Reshaping an antibody interface against a Bacillaceae DUF1450 protein

The starting design is an antibody Fv that sits across a loop of its target, a DUF1450 domain-containing protein from Bacillaceae, and reaches the short helix and strands nearby. The structures and outcomes described here all come from computation, and none has been checked in the lab.

The target sequence, which may be one domain of the protein, is: METRKGAIKPSFSFCLTNLDMYSGVVEQKLRYKGFKTIEFHCLGLCADCMNGSVAIKDENEIVNPEEWLCSE

The starting design is: VH: EVQLVESGGGLVQPGGSLRLSCAASGFTLSSYAMHWVRQAPGKGLEWVAATEIGGGITTYADSVKGRFTISADTSKNTAYLQMNSLRAEDTAVYYCARLQSSGFGGFDYWGQGTLVTVSS VL: DIQMTQSPSSLSASVGDRVTITCRASQSVAFLLAWYQQKPGKAPKLLIYSSDKLESGVPSRFSGSRSGTDFTLTISSLQPEDFATYYCQQLFNGVTFGQGTKVEIK

Here is the predicted structure of the unmutated complex.
């Protein structure tokens, strides 16, 4: 369950390059399930964005959003 | 030992051109994002351009778009900044810097800088 | 564009003082903020990355913290080698530096 009583749903921030290469499908799944997603432009130059699906959860934590969604 | 060494700075007239070099040692240039940062005399740091050489991605500050071109020669482990149509406000020390391998890090290595003076 | 505003622009302090420098982002930068030290005639040196992570080889008297879009660099006990200019840098959306804070001997 992604929503807690009295709590804001987690947000996920995605680098545009990572969305284009790895995370497009999981971002769509998160949006359909009602999670907030934020897109940013880290200039497409960070190693994390080039190494597989990655997001920043709640503006504070690096996660693999595919693994996170599966474990929920 | 990781090192970055800039070269190619000098005195040039407005409208002129210069090519700066950033020679890397102790790491493979194409495995990192490389950035150019400049600092006008007595002023703060200003980001200029970046490249992720392995991915073929380049990005520029609005103040230099269309005038500056970043490139690299991987066989020489060297990045370049081609500066055309130079203006007085481009006068600065130019640094090259490496972004940490984690994209959520900072610039962990910088060169010593090379001075570009644009003056009549 | 994201504007990074540092305060103060300069400060005077004595060896042993606790020094704090703040940096405010004009919009969210998540935790993607770095701090640099620069001495005259030298390149900047990375101190802190990811808001609060100490770079290897940097003395533990340096620390970083975040509260929303407000970021703080703290030097717990100022040393003679710490008189320098300090810059914050966001790397969330593009790259923007703060204007710098000069720390001078009192």
């Amino acid at each position: 369950m992604e929503t807690r009583k009295g709590a804001i749903k987690p947000s996920f921030s995605f680098c545009l390059t990572n969305l284009d290469m790895y995370s497009g499908v999981v971002e769509q799944k998160l949006r359909y399930k009602g999670f907030k997603t934020i897109e940013f432009h880290c200039l497409g130059l960070c190693a994390d964005c080039m190494n597989g699906s990655v997001a920043i959860k709640d503006e504070n934590e690096i996660v693999n959003p595919e693994e996170w969604l599966c474990s929920e | 030992e990781v090192q970055l060494v800039e070269s190619g700075g000098g005195l040039v007239q407005p409208g002129g051109s210069l090519r700066l070099s950033c020679a890397a040692s102790g790491f493979t240039l194409s495995s990192y994002a490389m950035h150019w940062v400049r600092q006008a005399p007595g002023k703060g740091l200003e980001w200029v351009a970046a490249t992720e050489i392995g991915g073929g991605i380049t990005t520029y500050a609005d103040s230099v778009k269309g005038r500056f071109t970043i490139s690299a020669d991987t066989s020489k482990n060297t990045a370049y900044l081609q500066m055309n149509s130079l203006r007085a406000e481009d006068t600065a020390v130019y640094y090259c810097a490496r972004l940490q391998s984690s994209g959520f890090g900072g610039f962990d290595y910088w060169g010593q800088g090379t001075l570009v003076t644009v003056s009549s | 564009d994201i504007q990074m505003t540092q305060s103060p622009s300069s400060l005077s302090a004595s060896v042993g003082d606790r020094v704090t420098i703040t940096c405010r982002a004009s919009q969210s930068v998540a935790f993607l903020l770095a701090w640099y030290q620069q001495k005259p005639g030298k390149a900047p040196k990375l101190l802190i990355y990811s808001s609060d992570k100490l770079e290897s080889g940097v003395p533990s008297r340096f620390s970083g913290s975040r509260s929303g879009t407000d970021f703080t660099l703290t030097i717990s006990s100022l040393q003679p080698e710490d008189f320098a200019t300090y810059y914050c840098q966001q790397l969330f959306n593009g790259v923007t530096f703060g204007q710098g804070t000069k720390v001078e001997i009192k």

Numbering runs sequentially along each chain rather than following an antibody scheme. Antibody residues carry a VH or VL label, and unlabelled residues belong to the target.

VH meets the loop residues Leu43 and Leu45, while its CDR-H3 reaches Asp48 in the helix and Ile56 and Ile62 in the strands. VL covers Phe40, His41 and much of the stretch from Ile56 to Ile62, with a salt bridge from VL Arg66 to Glu59. Each new design is built on the best so far, the working design, and compared with it.

What happens with VH I57T, VL F31W and VL L32V? VH Ile57 rests on Leu45, VL Phe31 on Ile56, Asn60 and Ile62, and VL Leu32 on Ile56. The design ranks far worse, and the calculation cannot place it reliably. Shrinking two hydrophobic side chains while enlarging another may spoil the fit, but the effects cannot be separated.

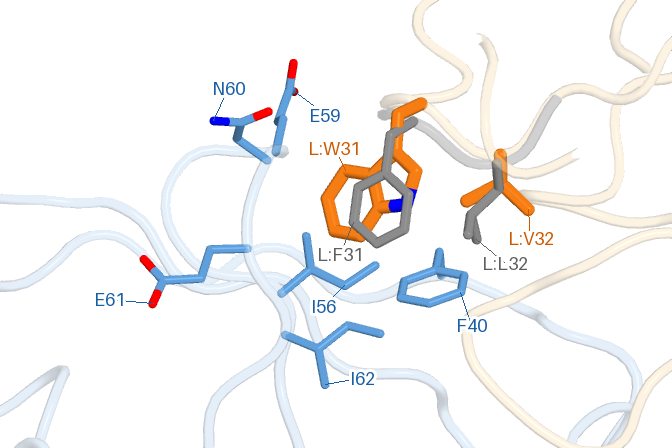
VL F31W and L32V near Phe40, Ile56, Asn60 and Ile62, with old side chains in gray, new ones in orange and target residues in blue. Throughout, dashed lines are the polar contacts of just the one model drawn; some don't hold up in repeat predictions, and the text doesn't count them.

How do VH S102T, VH G103N and VL N93R fare? In CDR-H3, VH Ser102 grazes Ala47 and Asp48, and the backbone of VH Gly103 hydrogen-bonds to Asp48. VL Asn93 lies against His41 and bonds to its backbone. The calculation disfavors the combination and leaves its position uncertain. Larger side chains might disturb either hydrogen bond.

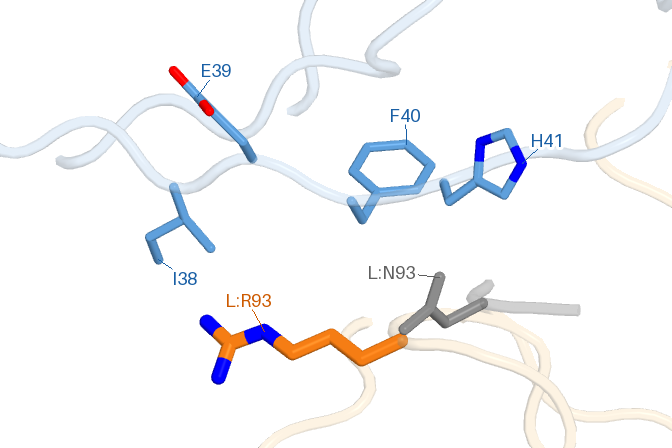
VL N93R beside Glu39, Phe40 and His41.

What about VH H35W, G55F and S101Q? VH His35 only skims Leu43 and Leu45, VH Gly55 has no lasting contact, and VH Ser101 brushes Ala47 and Asp48. This design ranks better and becomes the working design. VH Trp35 now presses against both leucines and VH Phe55 meets Met50, while VH Gln101 stays peripheral. VL Ala30 also reaches Ile56. Aromatic rings are good at covering exposed nonpolar side chains, which plausibly explains the gain.

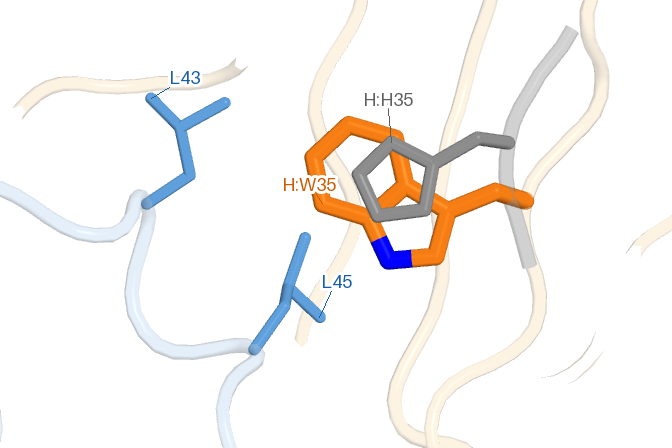
VH H35W beside Leu43 and Leu45.

How does the interface respond to VL F31V and V95M? VL Phe31 spans Ile56, Asn60 and Ile62, whereas VL Val95 has no steady partner in the working design. The pair scores below it. VL Val31 makes a backbone hydrogen bond with Glu59 and keeps Asn60 but loses both isoleucines, and VL Met95 finds no partner. Valine may be too short to cover this patch.

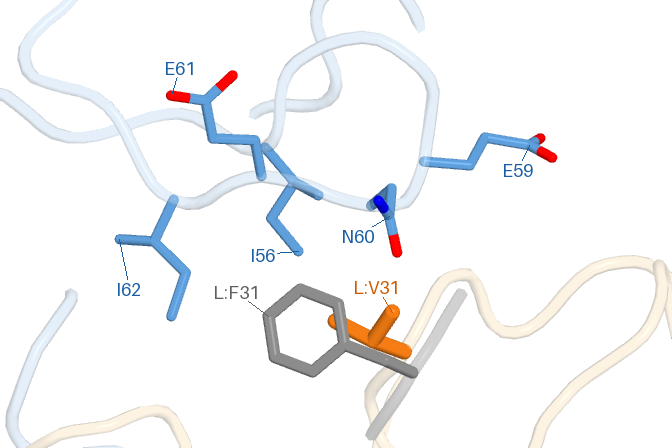
VL F31V with Ile56, Glu59, Asn60 and Ile62.

What comes of VH G103I, VL S28N and VL F92L? VH Gly103 supplies its backbone bond to Asp48, VL Ser28 hydrogen-bonds to Glu59, and VL Phe92 lies against Phe40. The design is strongly disfavored, with no dependable placement on the target. Putting a branched residue in place of a flexible glycine could be responsible, as could losing the contact between aromatic rings.

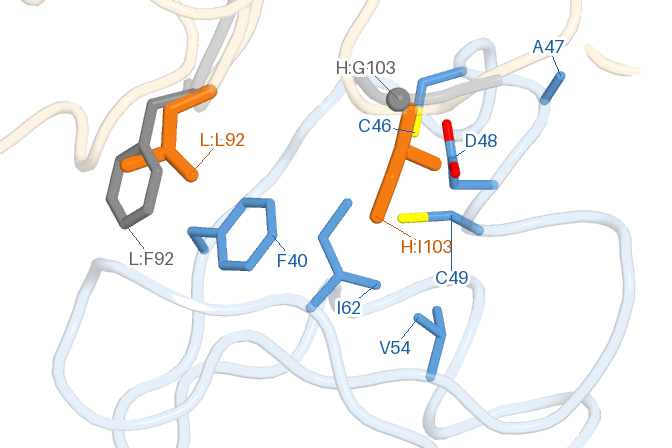
VH G103I and VL F92L, overlaid on the working design's pose, near Phe40, Asp48 and Val54.

What do VH G103P and F104L do to CDR-H3? Both original residues bond to Asp48 through their backbones, and VH Phe104 also nestles against Cys46, Asp48, Cys49, Ile56 and Ile62. The substitutions are predicted to diminish binding. Both hydrogen bonds disappear, VH Leu104 keeps only Cys46 and Ile62, and VH contacts with Leu43, Leu45 and Met50 thin out. Proline has no backbone NH to donate and leucine is smaller than phenylalanine, so each may contribute.

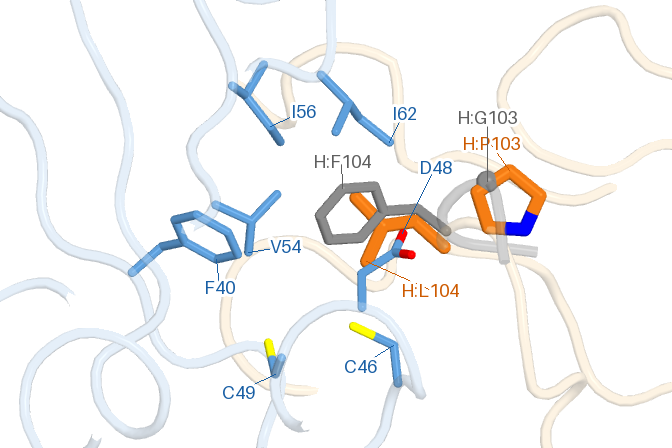
VH G103P and F104L among Cys46, Asp48, Cys49, Ile56 and Ile62.

Where do VH E52N, F55G and Q101S leave things? VH Glu52 leans on Leu45, VH Phe55 touches Met50, and VH Gln101 lies at the edge of Ala47 and Asp48. The ranking is essentially unchanged, so the working design stays. All three replacements make only glancing contact, while VH Ile57 picks up Gly44 and VH Phe104 picks up Val54. Since two of these substitutions restore starting residues, VH Trp35 looks the likeliest source of the earlier gain, though VH Asn52 could be masking a loss.

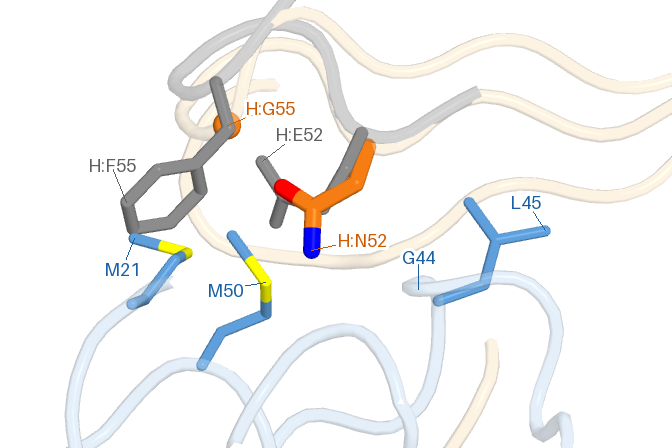
VH E52N and F55G near Gly44, Leu45 and Met50.

And VH F55G with VH G56S and VL F31I? VH Phe55 contacts Met50, VH Gly56 has no regular partner, and VL Phe31 covers Ile56, Asn60 and Ile62. This design scores about level and is not carried forward. Neither new VH residue holds on to the target, but VL Ile31 keeps all the ring's partners. That patch apparently accepts an aliphatic side chain of sufficient reach, and VH Phe55 again seems dispensable.

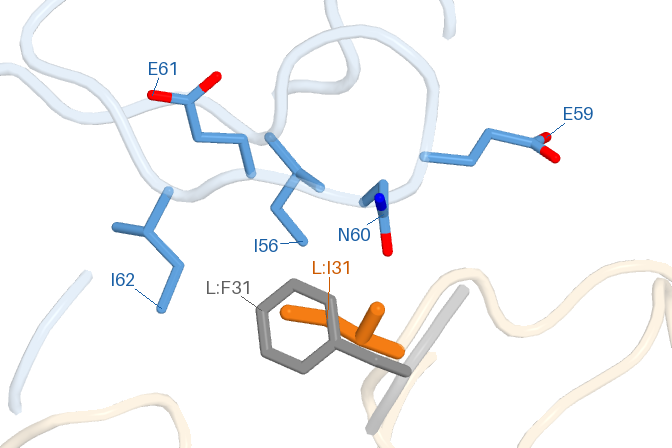
VL F31I with Ile56, Asn60 and Ile62.

What is the effect of VH G103Y and VL F92V? VH Gly103 is bonded to Asp48, and VL Phe92 sits against Phe40. The result ranks far worse, and its binding mode is unresolved. The same two positions changed together in another strongly disfavored design, which suggests that at least one is sensitive without showing which.

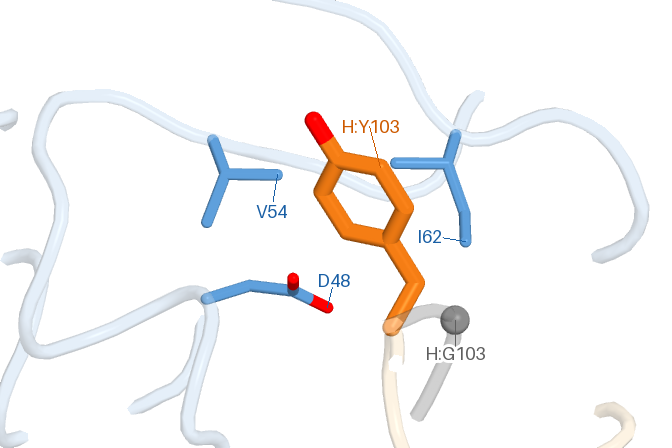
VH G103Y near Asp48, Val54 and Ile62.

How do VL F31L and L91M compare? VL Phe31 lies over Ile56, Asn60 and Ile62, and VL Leu91 just brushes Cys42. The calculation shows no clear preference, and the working design stands. VL Leu31 keeps Ile56 and Asn60 and adds a backbone bond with Glu59, but lets go of Ile62. VL Met91 reaches Cys46, while VH Ala50 loses Leu45. The gains and losses may simply cancel.

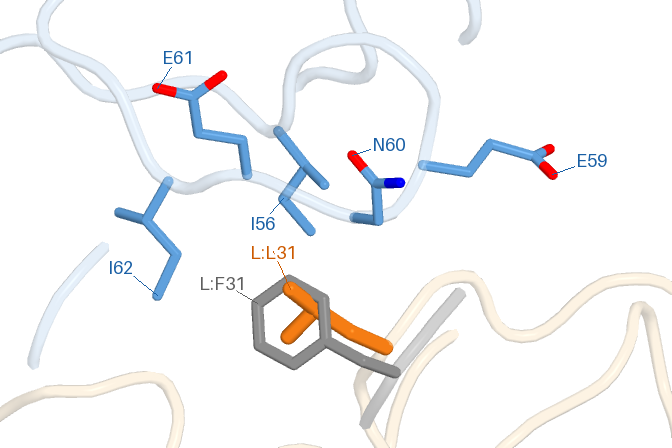
VL F31L with Ile56, Glu59, Asn60 and Ile62.

What follows from VH E52F and VL F31M? VH Glu52 rests on Leu45, and VL Phe31 still has Ile56, Asn60 and Ile62 as partners. The pair is predicted to boost binding and joins the working design. VH Phe52 covers Leu45 and Ala47, a nonpolar surface that probably suits a ring better than a carboxylate. VL Met31, long and flexible, preserves the old contacts and adds the backbone bond with Glu59. Either or both could account for the improvement.

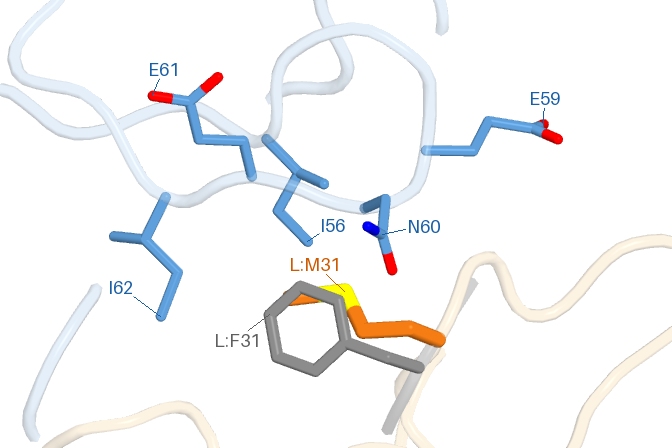
VL F31M with Ile56, Glu59, Asn60 and Ile62.

How does the design take VH F104R and VL G94W? VH Phe104 now sits among Cys46, Asp48, Cys49, Val54, Ile56 and Ile62, and VL Gly94 shares a backbone bond with His41. It scores far below the working design, and the antibody shifts on the target. VH Arg104 leaves the pocket and merely grazes Leu45. VL Trp94 keeps its bond and leans on His41 and Leu43, but several VH residues lose Leu45. A charge is probably unwelcome in that mostly nonpolar pocket, though the tryptophan's bulk could also drive the shift.

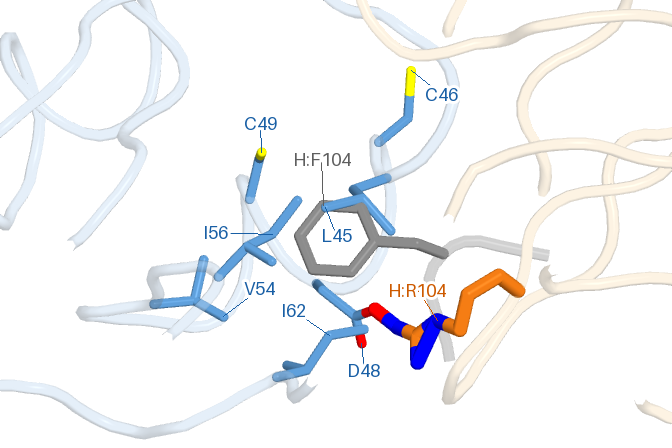
VH F104R with Leu45, Cys46, Asp48, Val54, Ile56 and Ile62.

What do VH T59N and L99H bring? VH Thr59 has only faint contact with Leu43 and Leu45, as does VH Leu99 with Leu45 and Cys46. The calculation favors the pair, and both enter the working design. VH Asn59 hydrogen-bonds to the backbone of Leu43, and VH His99 to that of Leu45. Loops often leave backbone groups available, so these polar side chains likely turn loose contacts into specific ones.

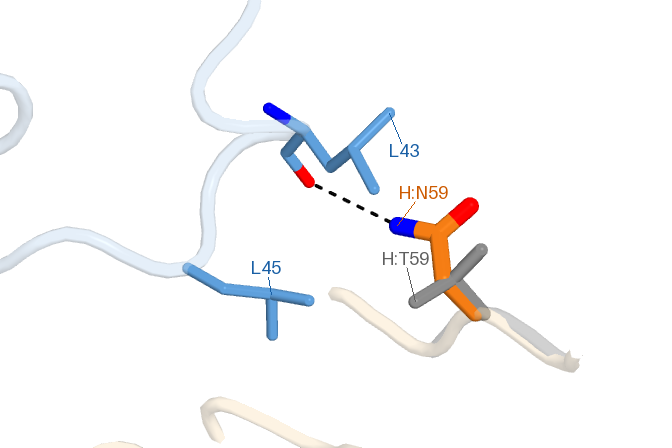
VH T59N beside Leu43 and Leu45.

What if VH A33W is paired with VH F52V? VH Ala33 touches Leu45, and VH Phe52 stretches over Leu45, Ala47 and Met50. Predicted binding diminishes sharply. VH Trp33 spreads from Gly44 to Ala47 and on to Met50, but VH Val52 loses the target, and VH Ala50 and VH Ile57 both lose Leu45. The large ring may displace its neighbours, so its broad contact need not mean a better fit.

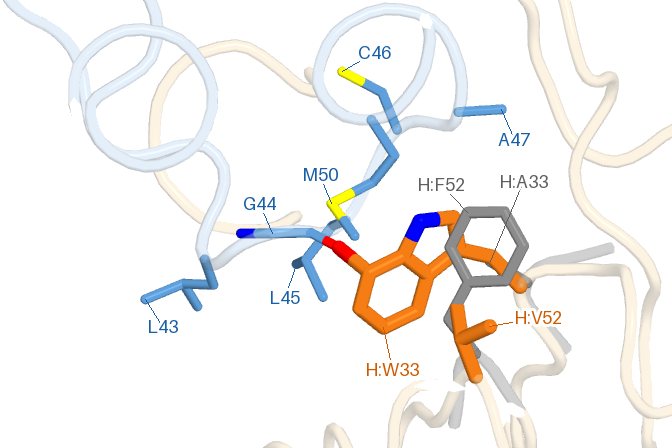
VH A33W and F52V around Gly44, Leu45, Ala47 and Met50.

How do VH A50Y, VH T51W and VL F92I turn out? VH Ala50 contacts Leu45 and VH Thr51 skims it, while VL Phe92 meets Phe40 and has a backbone bond with His41. The design ranks much worse. VH Tyr50 still touches Leu45, but VH Trp51 finds no partner, and the bond from VH Asn59 to Leu43 is gone. VL Ile92 retains Phe40 without the His41 bond. Crowding in CDR-H2 and loss of the VL ring are both plausible causes.

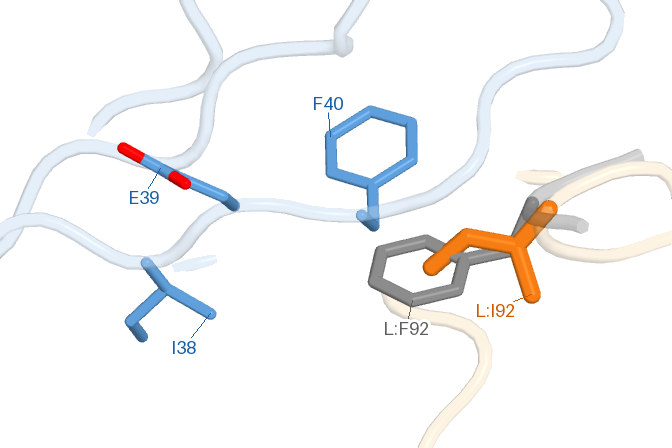
VL F92I beside Ile38, Glu39 and Phe40.

What about VH I57E together with VL N93L? VH Ile57 lies along Gly44 and Leu45, and VL Asn93 bonds to the His41 backbone. This combination is disfavored. VH Glu57 keeps only Gly44, and VL Leu93 hardly reaches His41. The chemistry seems mismatched at both sites, with a charge next to a leucine and a hydrocarbon where a hydrogen bond used to be.

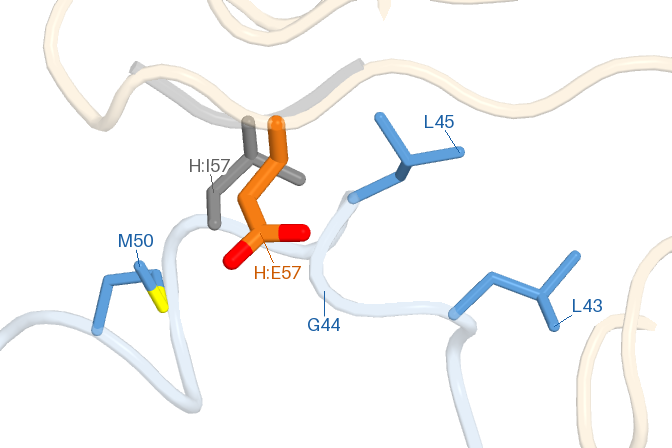
VH I57E near Leu43, Gly44, Leu45 and Met50.

What happens with VH F55Y and VL L32Y? VH Phe55 rests on Met50, and VL Leu32 on Phe40 and Ile56. The design scores far below the working design. Both tyrosines keep those partners, and VH Tyr55 even adds a hydrogen bond to Asn51. Elsewhere, VH His99 loses its bond to Leu45, VH Phe104 loses Cys46 and VH Phe52 loses Met50. The added bulk may unsettle the interface, but the local contacts do not explain so large a drop.

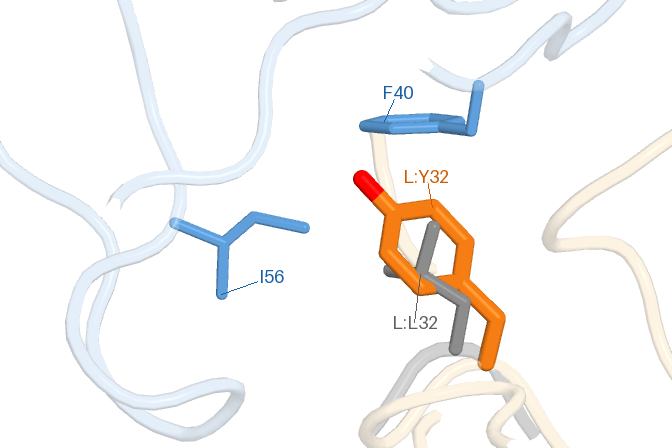
VL L32Y with Phe40 and Ile56.

The best design overall carries VH H35W, E52F, G55F, T59N, L99H and S101Q, plus VL F31M. It ranks far better than the start, and its interface is predicted with confidence.

Its sequence is: VH: EVQLVESGGGLVQPGGSLRLSCAASGFTLSSYAMWWVRQAPGKGLEWVAATFIGFGITNYADSVKGRFTISADTSKNTAYLQMNSLRAEDTAVYYCARHQQSGFGGFDYWGQGTLVTVSS VL: DIQMTQSPSSLSASVGDRVTITCRASQSVAMLLAWYQQKPGKAPKLLIYSSDKLESGVPSRFSGSRSGTDFTLTISSLQPEDFATYYCQQLFNGVTFGQGTKVEIK

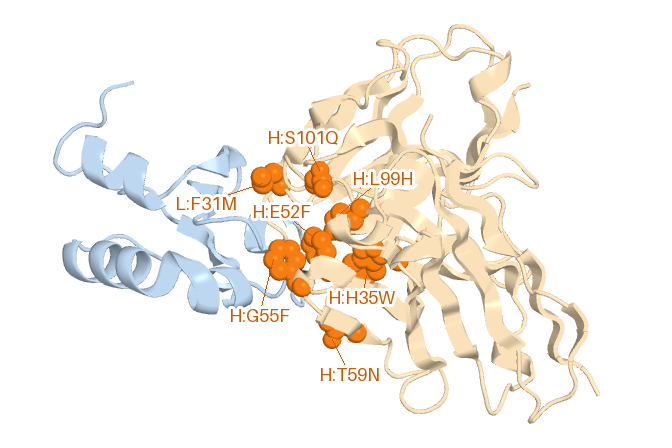
The final complex, with the target in pale blue, the antibody in pale orange and side chains that differ from the start as orange spheres.

What does this target want from a binder? Because substitutions came in groups, the preferences at single positions are inferences. Around Leu45, the predictions favor a close nonpolar cover, with aromatic VH Trp35 and VH Phe52, aliphatic VH Ile57, and small alanines at VH 33 and 50. They also favor polar VH Asn59 and VH His99, which reach that loop's backbone. VH 55 and 101 appear more forgiving.

In CDR-H3, the predictions favor keeping VH Gly103 and VH Phe104, whose backbones hold Asp48 while the ring fills the pocket by Val54, Ile56 and Ile62. VL 31 suits a hydrophobic residue with some reach, such as methionine, with VL Leu32 beside it and aromatic VL Phe92 against Phe40. VL Asn93 and VL Gly94 hydrogen-bond to His41, and VL Ser28 and VL Arg66 hold Glu59, although VL Arg66 was never varied.

The calculation disfavors every design that replaces VH Gly103, VH Phe104, VH Ile57, VL Leu32, VL Phe92 or VL Asn93. It also argues against new charges on the nonpolar patches, and against large rings at small positions that already touch Leu45.